Scientist: The target is a zinc-binding domain-containing protein from Photobacterium, possibly just one domain: MSAVVNPYALTDKRLAQGMATGIFAITELGLEKKCTMCGDWYPFDDEFYQSYFIKAKNRHQVKAECKACCIERYRNHLRKKPQ

The starting nanobody is: QVQLQESGGGLVQAGGSLTLSCAVSGLISGLEGVGWFRQAPGKEREFVAAITWSDGSTYYTDSVKGRFTISRDNAKNTVFLQMNSLKPEDTAVYYCAAWQLSYDYTTGRREIKYYWGQGTQVTVSS

Structure prediction before any mutation:
Amino acid sequence: MSAVVNPYALTDKRLAQGMATGIFAITELGLEKKCTMCGDWYPFDDEFYQSYFIKAKNRHQVKAECKACCIERYRNHLRKKPQ
Amino acid sequence: QVQLQESGGGLVQAGGSLTLSCAVSGLISGLEGVGWFRQAPGKEREFVAAITWSDGSTYYTDSVKGRFTISRDNAKNTVFLQMNSLKPEDTAVYYCAAWQLSYDYTTGRREIKYYWGQGTQVTVSS
């Protein structure tokens, strides 16, 4: 698999900024990211964070919230009254 | 709390070498890693290298691979950055940083906190 198609491979600038602001860290599990919704830390990969392709920009991006939080937000939306 | 003190910076000619040291002290239980960052005038701070505390795995930014080596003294809480084949673009203030796992008692959550040294100047002349 080409490095060009791996959205979890951060640029040097993004990694430095994330570590300086406390949202990324390198631990014994590798690169970890803090979920912006629940505050828990997970490996920054496709097991814990959803990526998606943006056709207009011809690139992949990774969501800021972990998969579990994205699912819970969707379930909460469905439970609200229509309108 | 973790305290960091850098040393070993200075003036060196292009192609030369320097070794930076970072003495890590204080309450180090839960320390996950130690690394080096650098900041040139008018630029944002950038990642250089890191070493994990438990297993010694190393990570490098692409621009320093093959030239810089991060290491740790097993007998001391000291981390080194060996910088070889230095270039003028390596000129910066170099910061040591540590990130430590702790549990936030008020939230019950796993937290990772960063600590920073005061920095040491590296100047590479052509």

Where do they meet?

Colleague: Numbering sequentially along each chain, the nanobody's framework covers a target helix bearing Asp12, Ala16 and Met19. CDR1 and CDR2 lie by target Ile26 and Thr27, while CDR3 spans target Met19, Ala25, Trp41 and nearby charged residues. These structures and binding outcomes are predictions, with no experimental data behind them.

Scientist: Each mutant is compared with the best design so far, the parent. What's the verdict on Asp55 to Thr with Thr107 to Ser?

Colleague: Neutral: predicted binding is about unchanged, so the parent stays. Neither original residue has a steady contact. Thr55 in CDR2 gains packing and a hydrogen bond with target Glu28, to no evident benefit, while Ser107 in CDR3 remains unengaged.

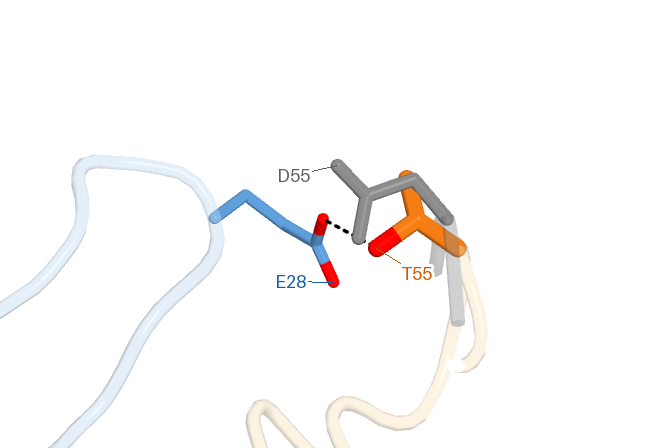
Asp55 to Thr beside target Glu28, with the old side chain gray, the new one orange and target residues blue. These views use one predicted model apiece and draw its polar contacts as dashes; the discussion ignores those that don't recur across predictions.

Scientist: Is binding preserved with Glu111 to Leu, Ile112 to Asn and Tyr114 to His?

Colleague: No, it's predicted to fall sharply, and no reliable pose emerges. In the parent's CDR3, Glu111 pairs with target Lys34, Ile112 rests on target Ala25 and Trp41, and Tyr114 covers target Met19. Putting polar Asn on a hydrophobic patch may hurt, but the edits can't be separated.

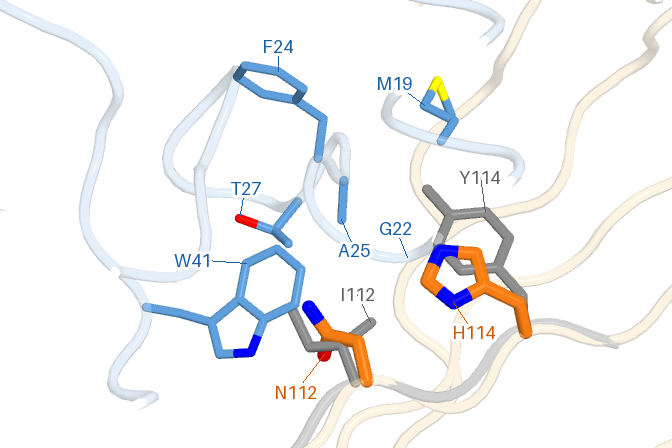
Tyr114 to His and Ile112 to Asn, overlaid on the parent's pose near target Met19, Ala25 and Trp41.

Scientist: For Arg110 to Ile, which way does binding move?

Colleague: Steeply downward in the prediction, with no convincing placement. Arg110 forms a salt bridge with target Glu32, which uncharged Ile cannot replace. As this is the only edit, that pairing probably helps anchor CDR3.

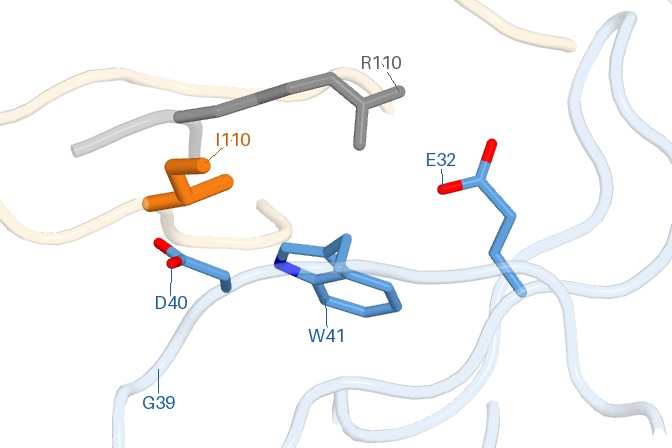
Arg110 to Ile, overlaid on the parent's pose near target Glu32, Asp40 and Trp41.

Scientist: Good or bad for binding: Thr106 to Ile with Glu111 to Gly?

Colleague: Neither, as modelled, and they aren't kept. Position 106 has no steady contact either way. Gly111 gives up the salt bridge to target Lys34 and only grazes target Trp41, so that bridge looks dispensable.

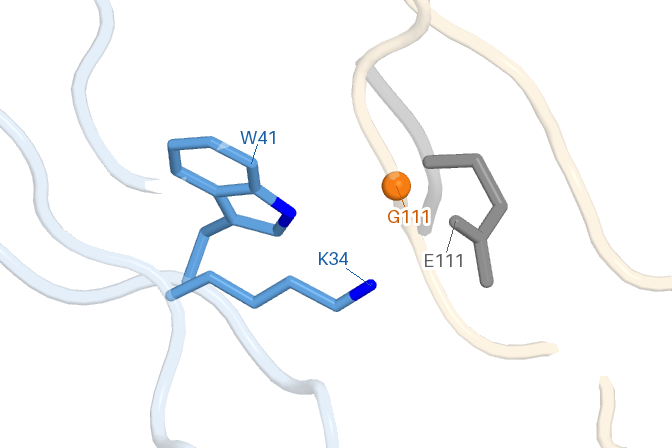
Glu111 to Gly beside target Lys34 and Trp41.

Scientist: What's the verdict on Asp55 to Thr with Tyr114 to Asn?

Colleague: Favourable: predicted binding improves, and this becomes the parent. Thr55 hydrogen-bonds to target Glu28, which Asp didn't engage. Tyr114 lay across target Met19, Gly22 and Ala25 and bonded to the target's Phe24 backbone; the smaller Asn bonds to the Met19 backbone instead. Thr55 brought no gain in the earlier pair, which suggests Asn114 or the combination matters, though neither edit is isolated.

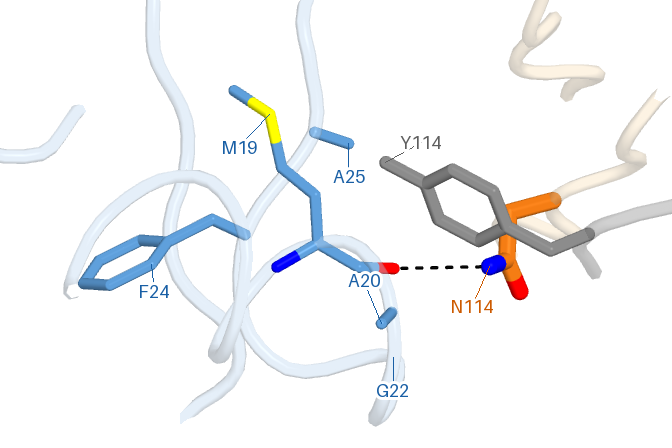
Tyr114 to Asn beside target Met19, Gly22, Phe24 and Ala25.

Scientist: Is binding preserved with Ala50 to Ile, Arg110 to Tyr and Ile112 to Glu?

Colleague: No, it's expected to be much weaker, and the pose is unresolved. Ala50 touches target Ile26, where Ile might crowd. Tyr110 lacks the charge that pairs with target Glu32, and Glu112 brings a charge to target Ala25 and Trp41. Any of these could be responsible.

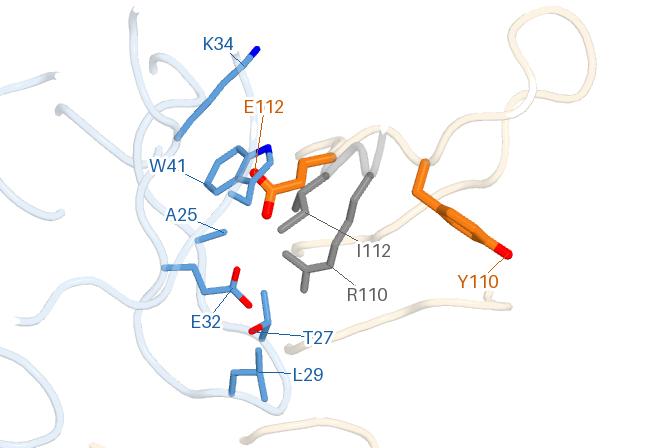
Ile112 to Glu and Arg110 to Tyr, overlaid on the parent's pose near target Ala25, Glu32 and Trp41.

Scientist: In which direction does Thr52 to Val take binding?

Colleague: Downward: computed binding deteriorates. Val is similar in size and sits against target Thr27 and Glu28, but lacks the hydroxyl that bonded to Glu28. Backbone bonds from binder Trp53, Ser54 and Thr55 to that glutamate also vanish, so Thr52 may organise this version of CDR2.

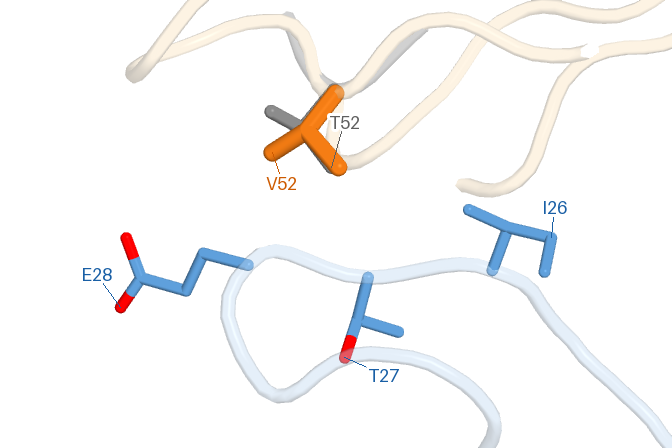
Thr52 to Val beside target Ile26, Thr27 and Glu28.

Scientist: Good or bad: Ile112 to Trp with Asn114 to Trp?

Colleague: Bad, with a large predicted loss. Both rings find contacts, Trp112 with target Ala25, Thr27 and Trp41, and Trp114 with target Met19 and Gly22. But Asn114's hydrogen bond goes, binder Phe37 leaves target Ala16, and binder Asp62 nears the like-charged target Asp12. The added bulk may disturb how the framework sits.

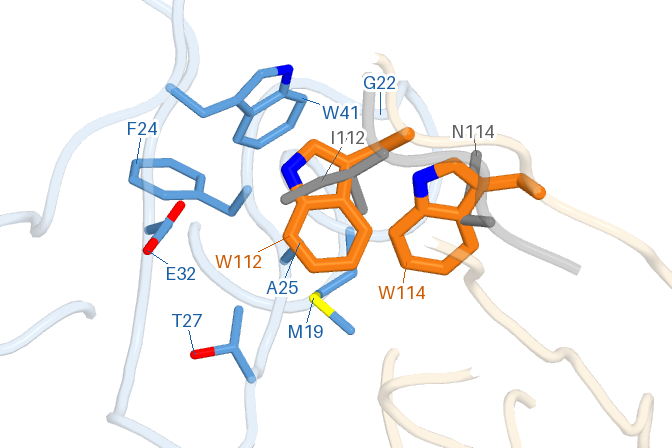
Ile112 to Trp and Asn114 to Trp beside target Met19, Gly22, Ala25 and Trp41.

Scientist: What's the verdict on Leu31 to Met with Gly33 to Asp?

Colleague: Unfavourable, with far weaker predicted binding and no dependable pose. In the parent's CDR1, Leu31 only brushes target Glu28, and Gly33 target Ile26, so lost contacts explain little. There may be no room for a charged side chain at 33, but that is conjecture.

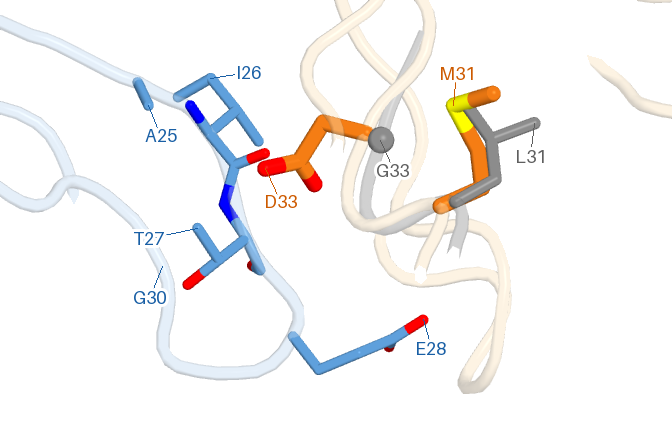
Gly33 to Asp and Leu31 to Met, overlaid on the parent's pose near target Ile26, Thr27 and Glu28.

Scientist: Does binding survive Thr52 to Ala with Trp99 to Leu?

Colleague: It's greatly reduced in the prediction, and the placement is uncertain. Ala52 can't keep the hydroxyl bond to target Glu28, and Leu99 offers less surface than the CDR3 ring that spans target Met19, Ala25 and Ile26. Both could contribute.

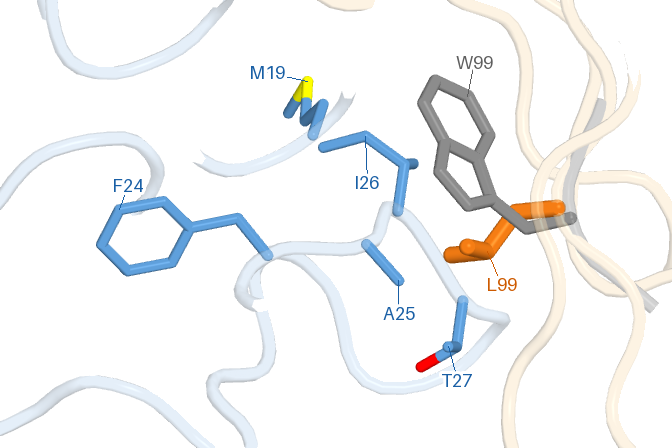
Trp99 to Leu, overlaid on the parent's pose near target Met19, Ala25 and Ile26.

Scientist: And the direction for Trp99 to Ile alone?

Colleague: Sharply downward, as modelled, again without a trustworthy pose. Hydrophobicity alone seems insufficient here: the patch formed by target Met19, Ala25 and Ile26 probably needs the broad, flat indole.

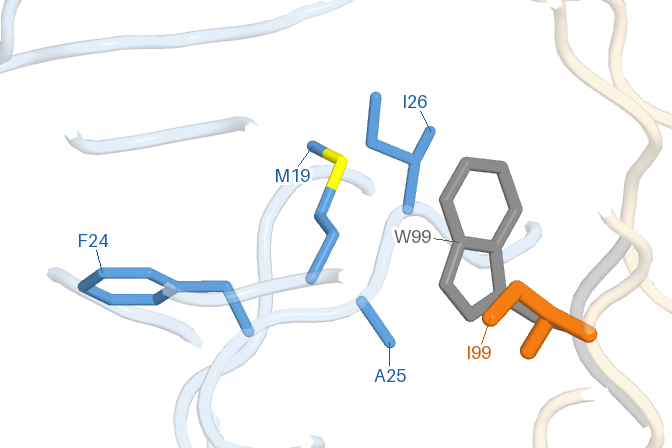
Trp99 to Ile beside target Met19, Phe24, Ala25 and Ile26.

Scientist: Good or bad: Arg109 to Pro with Arg110 to Gly?

Colleague: Bad. Predicted binding is far weaker, with no settled pose. Arg109 bonds to the target's Cys38 backbone and pairs with its Asp40, while Arg110 pairs with target Glu32. Both charges go, and Pro and Gly may also reshape the loop.

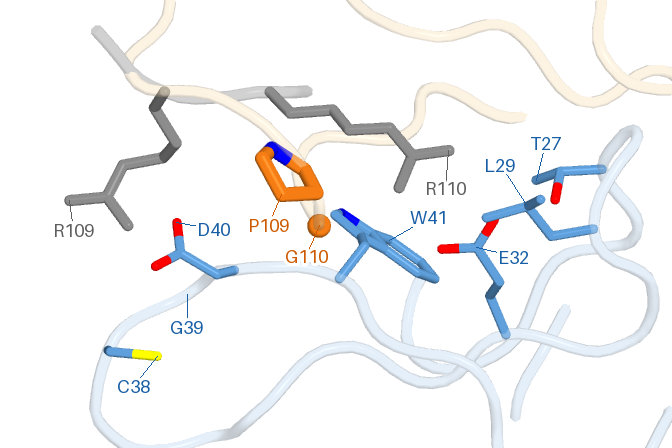
Arg109 to Pro and Arg110 to Gly, overlaid on the parent's pose near target Glu32, Cys38 and Asp40.

Scientist: What's the verdict on Asn114 to Met?

Colleague: Favourable: computed binding improves, making this the parent. A hydrogen bond to the target's Met19 backbone gives way to packing against that residue. Binder Phe47 regains contact with target Leu15 and Ile26, though some bonds to target Glu28 are lost. A flexible nonpolar chain plausibly suits Met19 while letting the framework settle.

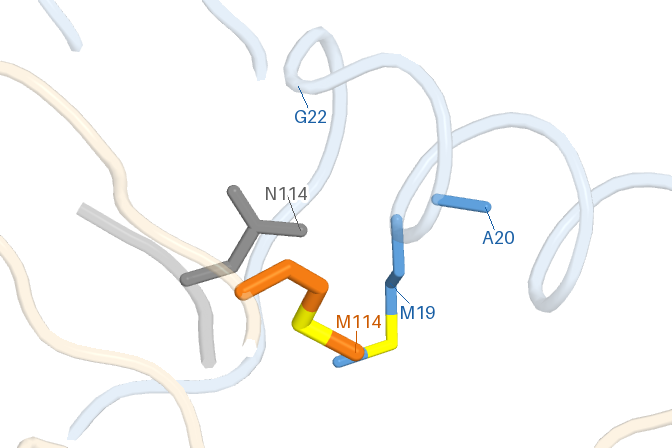
Asn114 to Met beside target Met19, Ala20 and Gly22.

Scientist: Is binding preserved with Thr52 to Ile, Ser54 to Gly and Ser57 to Arg?

Colleague: Preserved and improved, by prediction, so all three carry forward. In this parent Thr52 only skims target Ile26, Thr27 and Glu28, whereas Ile nestles against them. Gly54 drops a hydrogen bond to target Glu28, but Arg57 reaches that residue's backbone, which Ser57 didn't. Binder Tyr59 also bonds to the target's Thr27 backbone. CDR2 seems to find a different grip, which could explain why losing the hydroxyl at 52 is tolerated here, though no single edit can take credit.

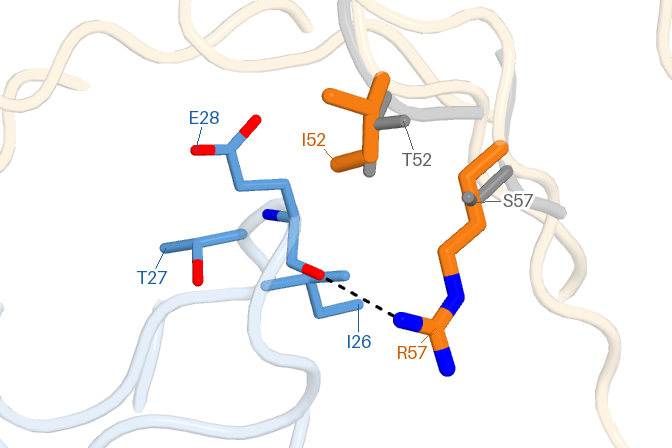
Thr52 to Ile and Ser57 to Arg beside target Ile26, Thr27 and Glu28.

Scientist: Which way does binding go with the binder's Glu32 to Ser, Leu101 to Val and Met114 to Gly?

Colleague: Downward in the prediction, and the pose shifts. Ser32 still touches target Thr27 but loses the bond to the target's Glu28 backbone. Val101 no longer rests on target Trp41, and Gly114 leaves target Met19. Each shorter residue surrenders a contact, so the cost may be shared.

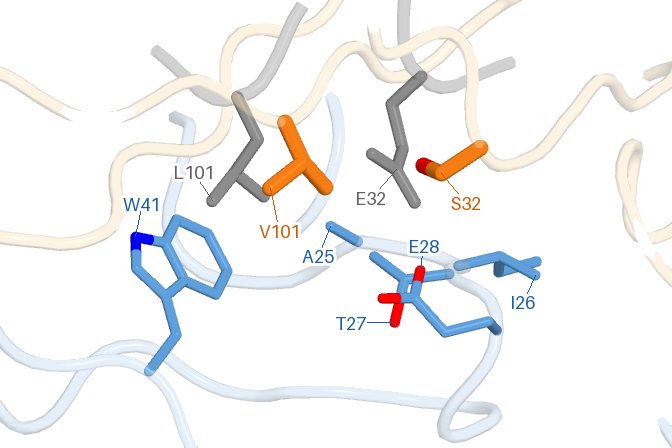
Binder Glu32 to Ser and Leu101 to Val beside target Thr27, Glu28 and Trp41.

Scientist: Good or bad: Ile52 to Val, Arg57 to Ser and Met114 to Thr?

Colleague: Bad, with much weaker binding expected. Val52 keeps target Thr27 and Glu28 but loses Ile26, Ser57 doesn't reach the target's Glu28 backbone, and Thr114 hardly meets target Met19. Binder Tyr59 also loses its bonds to the target backbone. Side-chain reach seems to matter, although the contributions aren't separable.

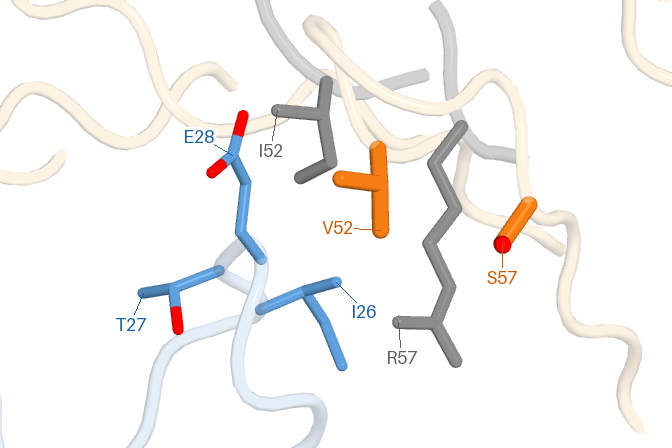
Ile52 to Val and Arg57 to Ser beside target Ile26, Thr27 and Glu28.

Scientist: What's the verdict on Ala50 to Asn?

Colleague: Strongly unfavourable for predicted binding, with no credible pose. Ala50's methyl group sits against target Ile26. A larger, polar amide probably fits poorly against that hydrophobic side chain.

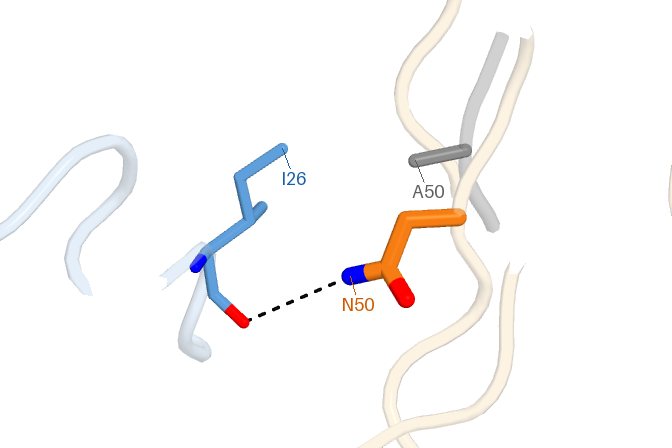
Ala50 to Asn beside target Ile26.

Scientist: Which design comes out best overall?

Colleague: The one carrying Thr52 to Ile, Ser54 to Gly, Asp55 to Thr, Ser57 to Arg and Tyr114 to Met. It's predicted to bind far better than the start, although its modelled interface is only moderately certain. Its sequence is: QVQLQESGGGLVQAGGSLTLSCAVSGLISGLEGVGWFRQAPGKEREFVAAIIWGTGRTYYTDSVKGRFTISRDNAKNTVFLQMNSLKPEDTAVYYCAAWQLSYDYTTGRREIKMYWGQGTQVTVSS

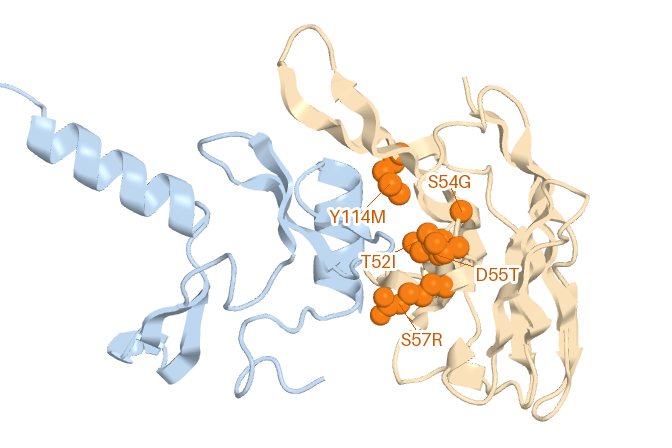
The final complex, with the target pale blue, the binder pale orange and side chains that differ from the start as orange spheres.

Scientist: So what does this target want from a binder?

Colleague: The predictions favour a fitted hydrophobic surface over target Met19, Ala25, Ile26 and Trp41. On the binder, single edits support a broad aromatic Trp99, a small Ala50 and a flexible, nonpolar Met114. Ile112 and Leu101 are supported only by combined edits, and the framework's Phe37 and Phe47 make contacts but are untested.

Around that core, they favour a positive Arg110 facing target Glu32, whereas binder Glu111's salt bridge appears optional. In CDR2 they favour Ile52, Gly54 and Arg57 as a set, combining packing and backbone hydrogen bonding along target Ile26 to Glu28. They argue against a larger polar residue at 50, Ile at 99, losing the charge at 110, Trp at both 112 and 114, and shortening several contacting side chains at once.